How does a binder grip a surface where oily side chains sit right beside charges and exposed backbone? Covering the oily parts pays, but any polar group stripped of its water needs a new partner. That was the problem posed by a site on a DUF2835 domain-containing protein from Pseudoalteromonadaceae. Every structure and outcome here was computed, so each is a plausible guess rather than a measurement.

The target sequence: MQEYFFSMYLDYEQCLDFYNGSIKFVQVVEDGGKRIRFPVIHVRKFVSSIGIRGRFRLCLDEQSAFISLEKIA

The starting binder, a 119-residue nanobody, numbered sequentially like the target: EVQLVESGGGLVQPGGSLRLSCAASGFTINTYYMSWVRQAPGKGLEWIGRIAQYFPLSYNPSLKSLVTISRDNSKNTLYLQMNSLRAEDTATYYCARNSPGSLDRYDIWGQGTTVTVSS

Backbone model:
Amino acid sequence: MQEYFFSMYLDYEQCLDFYNGSIKFVQVVEDGGKRIRFPVIHVRKFVSSIGIRGRFRLCLDEQSAFISLEKIA
Amino acid sequence: EVQLVESGGGLVQPGGSLRLSCAASGFTINTYYMSWVRQAPGKGLEWIGRIAQYFPLSYNPSLKSLVTISRDNSKNTLYLQMNSLRAEDTATYYCARNSPGSLDRYDIWGQGTTVTVSS
Repeated sequence: MQEYFFSMYLDYEQCLDFYNGSIKFVQVVEDGGKRIRFPVIHVRKFVSSIGIRGRFRLCLDEQSAFISLEKIA
Repeated sequence: EVQLVESGGGLVQPGGSLRLSCAASGFTINTYYMSWVRQAPGKGLEWIGRIAQYFPLSYNPSLKSLVTISRDNSKNTLYLQMNSLRAEDTATYYCARNSPGSLDRYDIWGQGTTVTVSS
């Protein structure tokens, strides 16, 4: 299991891109500087009326497949 | 006031390289999709690629081997690196902000910078 931490900040209007059918992945820069891609569908549940703002814990398996995304702050 | 200003265009020989800049003011580029688009003389618009903070880079497949898009958030600036330039790459190059939620509509455009590839 690989574990990564990152922050994400977007206002609500900018979160509309998470629902574009041609976009399959999000990409973040985790605390150690590594670029990580994972399926966009897993971010959608964190969108609120003020957008998305928080700290996240991402877990991937040894083949870098998605396991979980958790908002931790 | 929201503004995009391209720079770095000019005359370059075939096979050469050039880096274009797009300075943004009035908004922060890192949270938007930003695109490079070009228009050759007498032709329509051709999309080059786009970049956003939380989404992978995407390129026009016909141009992917020739171009690299990057950004510098501390300077609020978008870049287009072009290599192995050919005469057909002569065009006006624009940066544009994608309308939120859209990959093919733009709400802010720069005035463009002209690249001429000629011996």

The site spanned strands, a helix and a short loop. In the binder's CDR1, T31 met target L10 and Q14, while Y33 lay against D17 and I23. CDR2 set Y54, F55 and P56 across the strands and part of the helix. In CDR3, P100 touched target E13, and G101 and L103 reached the region from D17 to I23. Each variant was ranked against the working design, meaning the best one so far.

Y54L greatly weakened predicted binding. The binder's tyrosine had rested on target M8 and L10 and hydrogen-bonded to the backbone of Y9, while its own backbone paired with that of Q27. The variant could not be placed reliably. Leucine is hydrophobic too, but lacks the ring and hydroxyl that probably made this fit work.

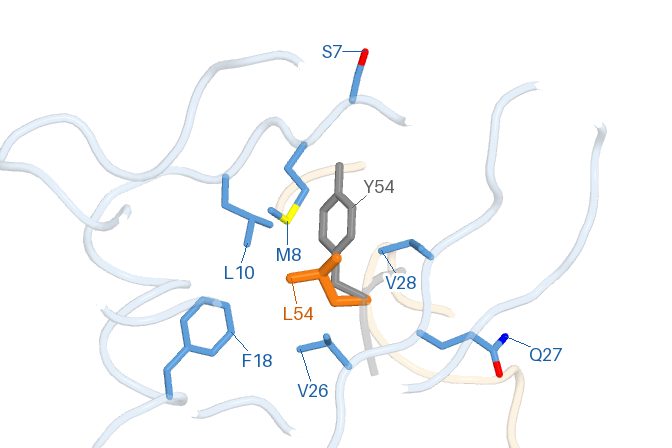
Y54L, with the old side chain in gray, the new one in orange and target residues, including M8, L10 and Q27, in blue. Only one of the repeated predictions is pictured each time, with dashes for its possible hydrogen bonds; the text follows the consensus of the predictions, so the two can differ.

With F55W, the binder was expected to bind far less tightly. This CDR2 phenylalanine had nestled among target D17, F18, I23 and V26, between helix and strand. No trustworthy bound structure emerged with tryptophan, whose double ring may have been too large for the space.

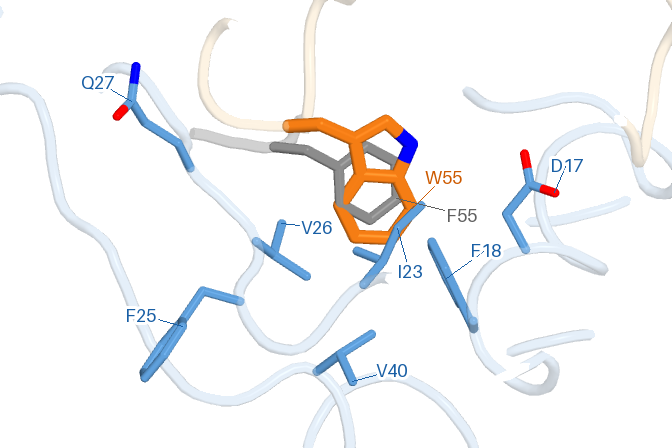
F55W among target D17, F18, I23 and V26.

Introducing P56V brought a steep decline in modelled binding. The binder's proline had leaned on target F25, Q27 and R37, and where valine would sit was uncertain. The two are similar in size, which suggests that proline's ring, with its restraint on the CDR2 backbone, mattered more than bulk.

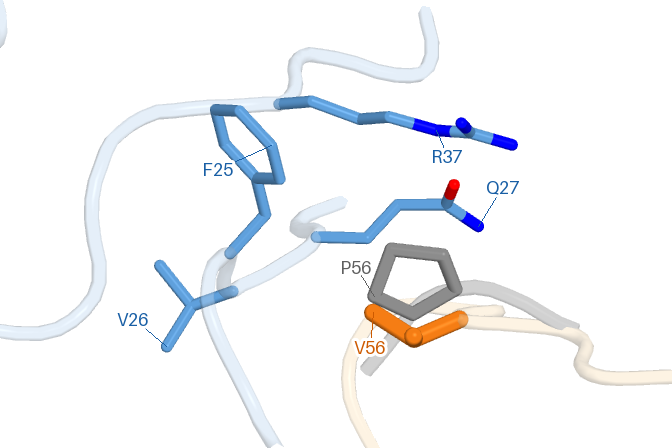
P56V laid onto the earlier design's pose, beside target F25, Q27 and R37.

For T31S, the prediction was impaired binding. This CDR1 threonine had touched target L10 and hydrogen-bonded to Q14. Serine keeps the hydroxyl and drops a methyl group, but with no dependable placement for the variant, the contacts did not settle why that hurt.

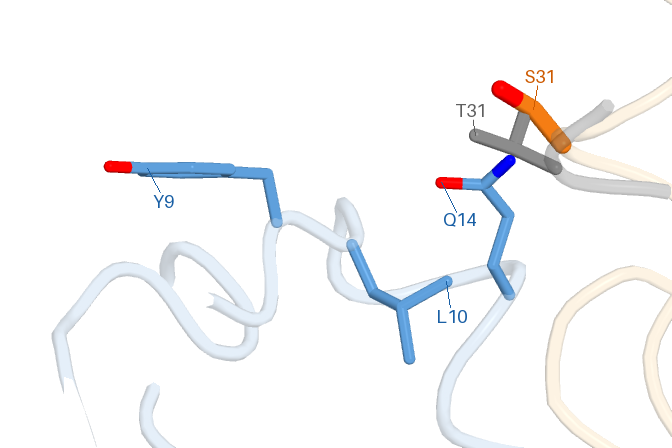
T31S near target Y9, L10 and Q14.

Set against the working design, F55M was far inferior in computed binding. Methionine offered a flexible hydrophobic chain where the binder's flat ring had met target F18, I23 and V26, and the model found no convincing fit. Greasiness alone was apparently not enough.

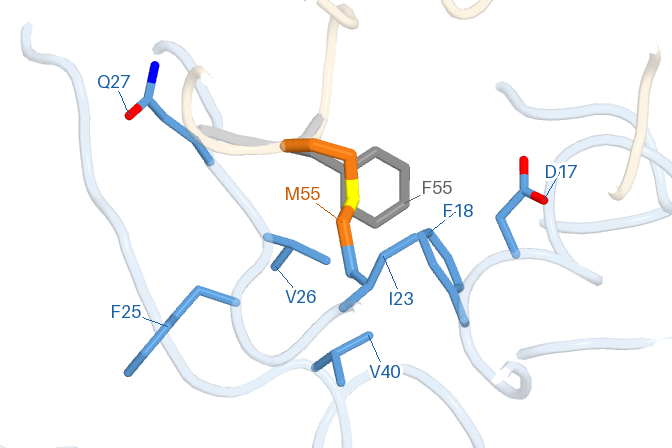
F55M with target D17, F18, I23 and V26.

According to the prediction, Y54R made the binder much worse at holding the target. Arginine can donate hydrogen bonds, as tyrosine had to the backbone of target Y9, but it brings a charge to the nonpolar M8 and L10. That mismatch is a plausible cause, though the new contacts were unresolved.

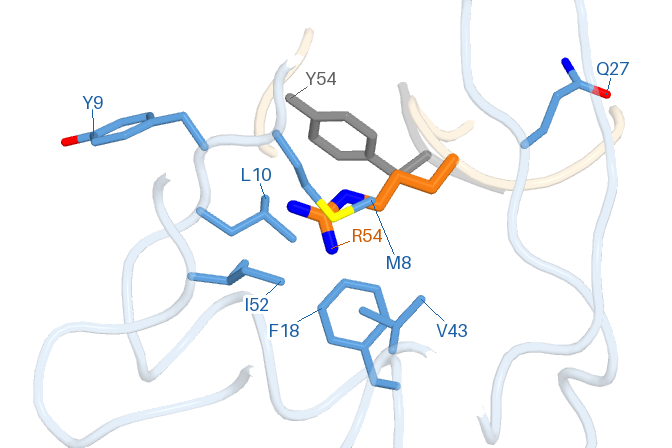
Y54R overlaid on the earlier pose, near target M8, Y9 and L10.

P56D sharply weakened predicted binding. Target R37, one of the proline's neighbours, might seem a natural partner for aspartate, yet no credible complex formed. Like valine, aspartate gave up the ring that had lain against target F25 and probably helped shape CDR2.

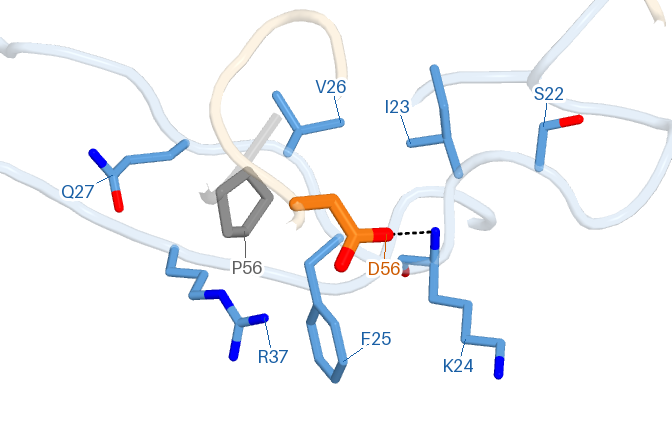
P56D beside target F25, Q27 and R37.

With F55E, the expected grip was far looser. The swap removed the binder's aromatic contact with target F18 and I23 and left the docking in doubt. In the old arrangement, glutamate would have been partly buried next to target D17, probably adding repulsion to the cost of shedding water.

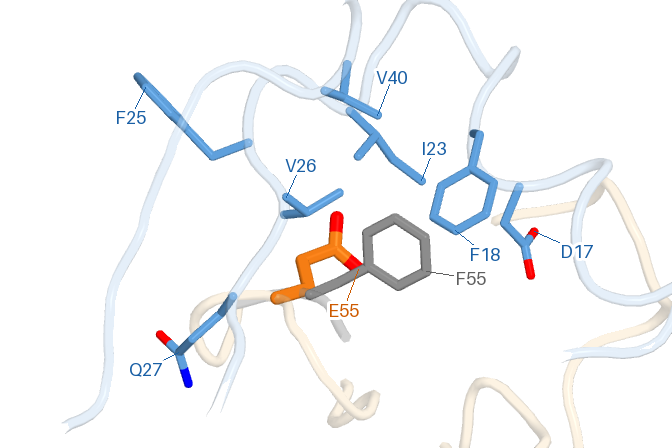
F55E laid onto the earlier pose, among target D17, F18, I23 and V26.

Putting G101A into CDR3 produced a decline in computed binding. The glycine's backbone had hydrogen-bonded to target D17 and N20, whereas alanine had no well-defined position. Glycine allows close approaches and unusual backbone angles, and even a methyl group could have interfered with either.

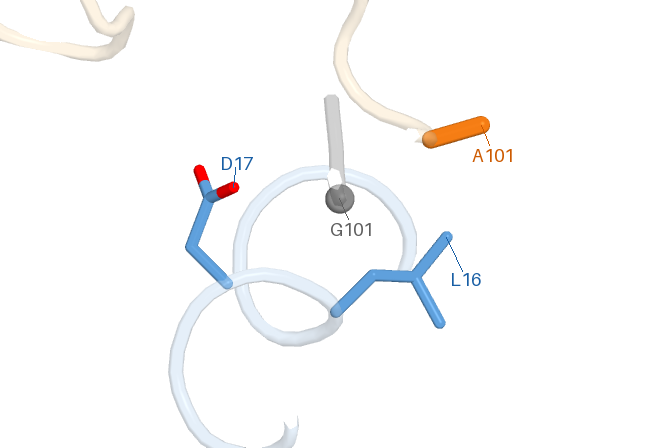
G101A overlaid on the earlier pose, next to target L16 and D17.

The model's verdict on Y33W was improved binding. Tryptophan lay against target D17 and I23, just as the CDR1 tyrosine had, so no new partner explained the gain. Its broader ring may simply have covered the same patch more fully. This became the working design.

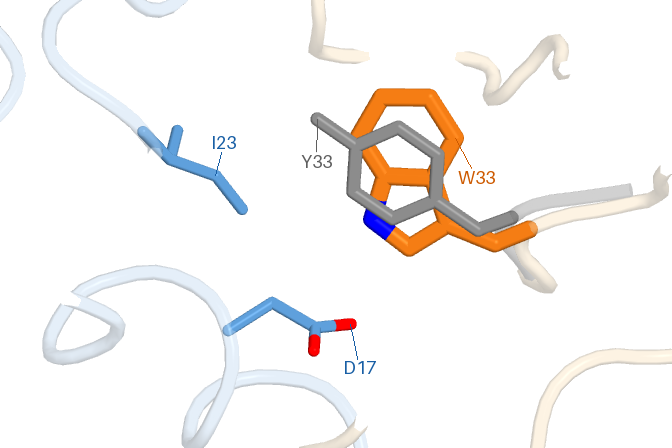
Y33W against target D17 and I23.

Compared with that design, T31G+S99R was superior in predicted binding. In CDR1, glycine only grazed target L10 and Q14, giving up threonine's hydrogen bond. In CDR3, neither serine nor arginine at 99 kept a lasting contact with the target. The contacts therefore did not explain the gain, and neither swap was tested alone. Both were carried forward alongside W33.

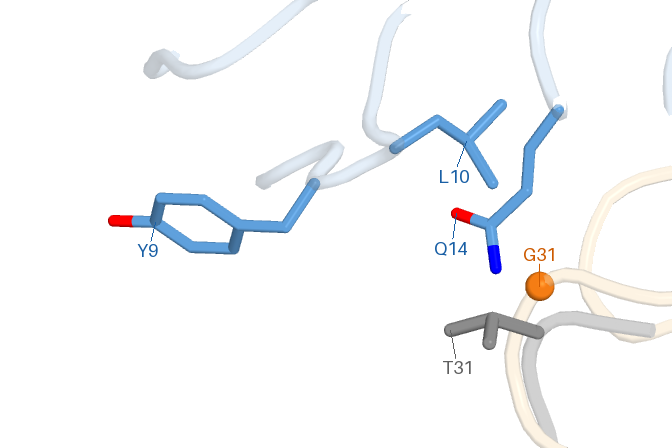
T31G near target Y9, L10 and Q14.

Y54M, the prediction said, left the binder much worse at holding on. Methionine might have suited target M8 and L10, but its side chain could not replace tyrosine's hydrogen bond to the Y9 backbone. As with leucine, no reliable arrangement appeared, again suggesting that this position needed more than a hydrophobic filler.

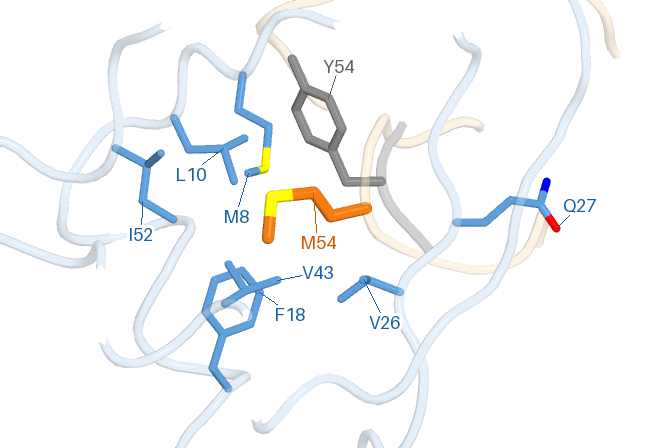
Y54M with target M8, L10 and Q27.

L103E strengthened modelled binding. The CDR3 leucine had rested on target N20 and I23. Glutamate lay against N20 and S22 instead, hydrogen-bonding to the backbone of G21 and S22 and to the S22 side chain. A carboxylate suits a loop that presents amide and hydroxyl donors, which likely explains the gain. Elsewhere, binder W33 picked up target N20, and binder F55 lost touch with V26. E103 joined the working design.

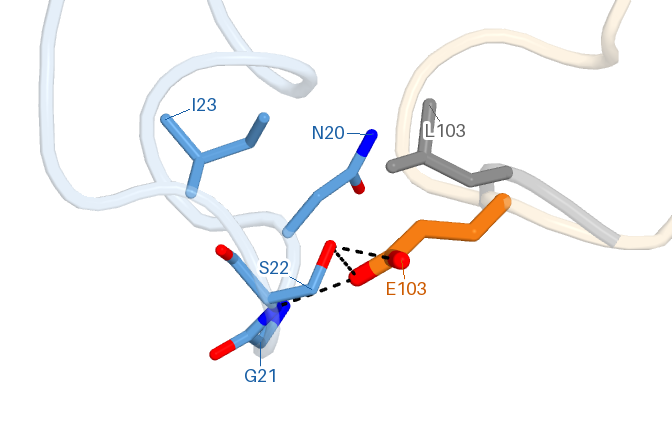
L103E at the target loop of N20, G21, S22 and I23.

With W33K, the binder was expected to hold far less tightly. Lysine formed a salt bridge with target D17 but lost tryptophan's contacts with N20 and I23. Binder E103 also shifted, gaining a hydrogen bond to target N20 and contact with I23 while losing its bonds to the G21 and S22 backbone. The charge pair seemed a poor trade for a broad ring and that hold on the loop.

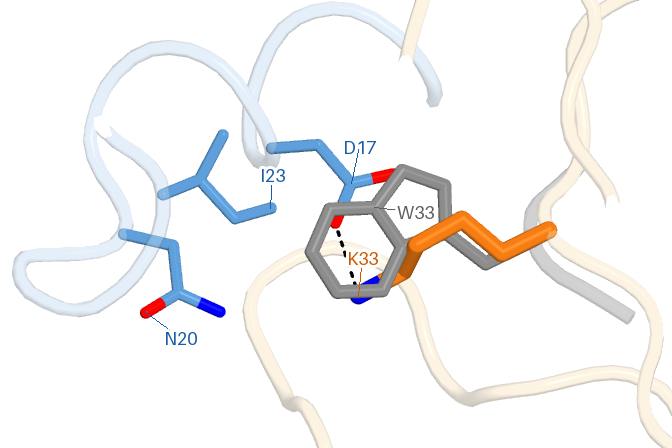
W33K beside target D17, N20 and I23.

Introducing W33M+G101I gave a large drop in predicted binding. The pair removed the binder's ring from target D17, N20 and I23 and added a branched side chain where CDR3's backbone had bonded to D17. Either could have done harm, and the uncertain structure did not separate them.

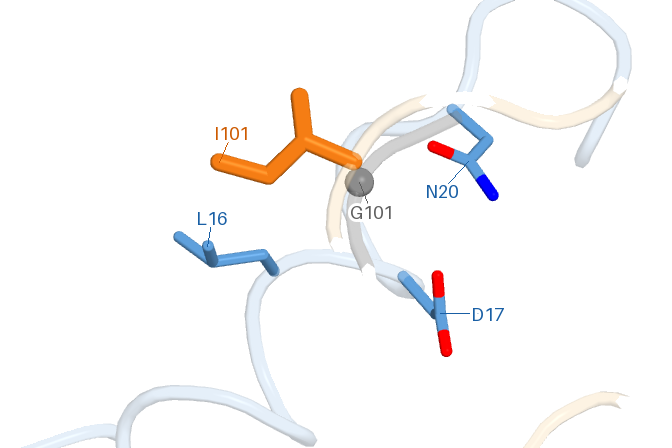
G101I laid onto the earlier pose, near target L16, D17 and N20.

For G101Q, the model returned severely impaired binding. Glutamine has hydrogen-bonding groups of its own, but no clear binding mode replaced the one in which glycine's backbone met target D17. Together with the alanine result, this suggested that the CDR3 turn had little tolerance for a side chain here.

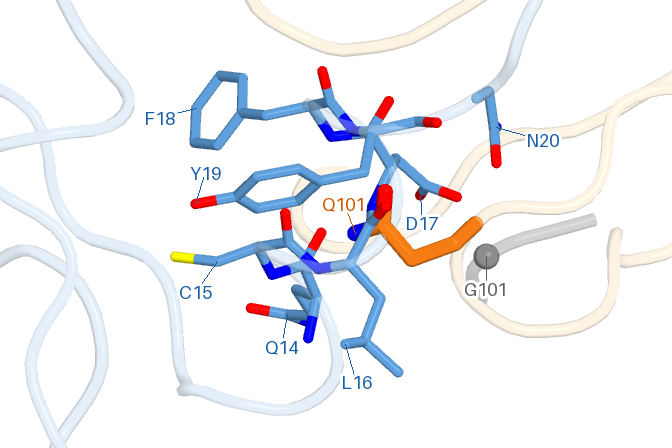
G101Q with target L16, D17 and N20 and their neighbours.

Next to the working design, Y54V+P56D was far inferior in computed binding. It changed both the binder's tyrosine on target M8 and L10 and its proline on F25, Q27 and R37, and neither replacement could be located with confidence. P56D had already been costly alone in an earlier design, so valine's share was unknown.

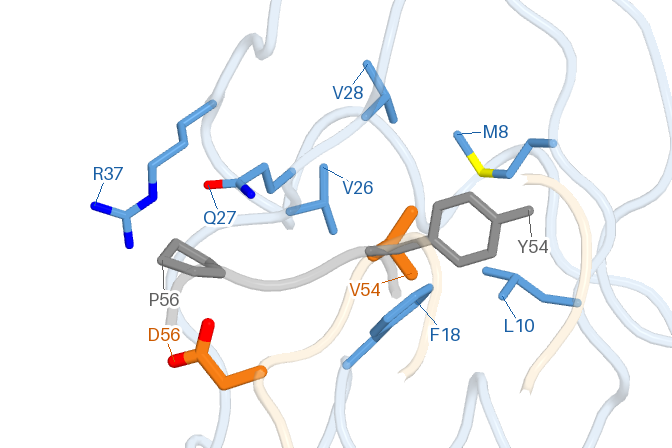
Y54V+P56D facing target M8, L10, Q27 and R37.

According to the prediction, S102D made the binder much worse at gripping the target. This CDR3 serine's backbone had hydrogen-bonded to target N20, whereas aspartate only brushed D17 and N20. Binder E103 also lost its packing against N20 and its bonds to the G21 and S22 backbone. An extra negative charge near both target D17 and binder E103 may have pushed the loops apart.

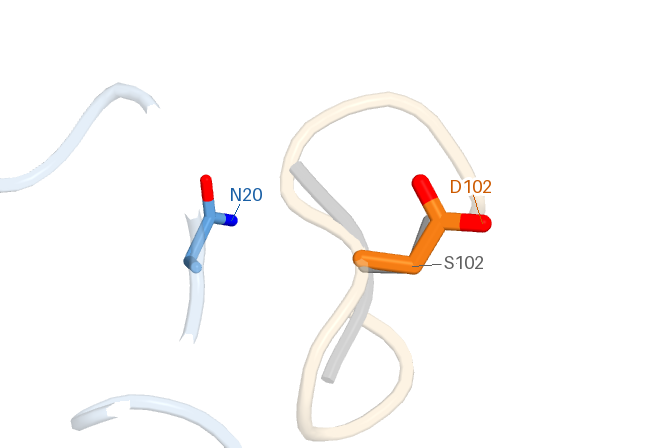
S102D next to target N20.

Y54S+G101D greatly weakened predicted binding. In CDR2, serine offered little to cover target M8 and L10. In CDR3, aspartate put bulk and a like charge where glycine had bonded to target D17. Both are plausible causes, but the swaps came together and the bound geometry was unclear.

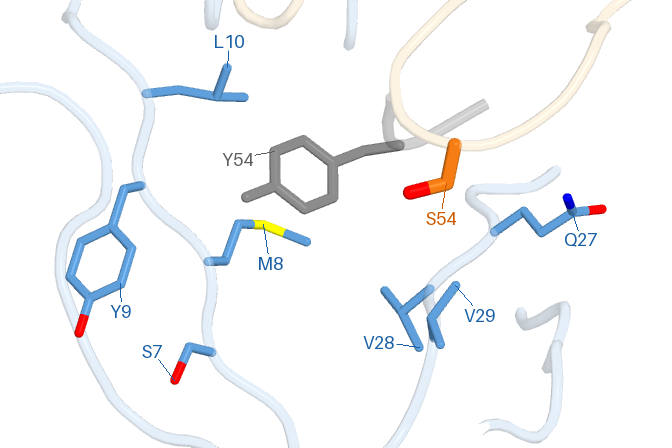
Y54S overlaid on the earlier pose, near target M8, Y9, L10 and Q27.

The best design overall carried T31G+Y33W+S99R+L103E. It ranked far above the start in predicted binding, and its interface was modelled with confidence.

Its sequence: EVQLVESGGGLVQPGGSLRLSCAASGFTINGYWMSWVRQAPGKGLEWIGRIAQYFPLSYNPSLKSLVTISRDNSKNTLYLQMNSLRAEDTATYYCARNRPGSEDRYDIWGQGTTVTVSS

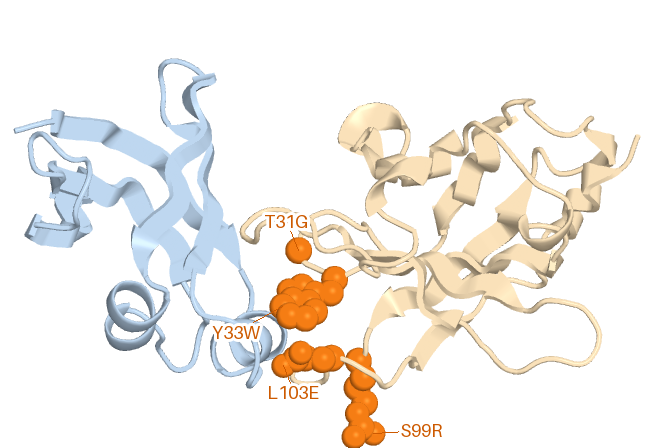
The whole final complex, with the target in pale blue, the binder in pale orange and the side chains that differ from the start as orange spheres.

The predictions favored a binder anchored by three rings in CDR2. Tyrosine at 54 covered target M8 and L10 and bonded to the backbone of Y9 and Q27. Phenylalanine at 55 fitted against target D17, F18 and I23, and proline at 56 met F25, Q27 and R37. Every design that altered them fared much worse, even with chemically similar replacements.

Around that anchor, they favored a broad aromatic side chain at binder position 33, with tryptophan spanning target D17, N20 and I23, and a glutamate at 103 to accept hydrogen bonds from the target's G21 and S22. Binder G101 and S102 supplied backbone bonds to target D17 and N20, while P100 touched E13 but was never varied. The binder's G31 and R99 were supported only as a pair. The things to avoid were a side chain at 101, an aspartate at 102, and trading a well-seated ring for a charge, even where the target offered an opposite charge nearby.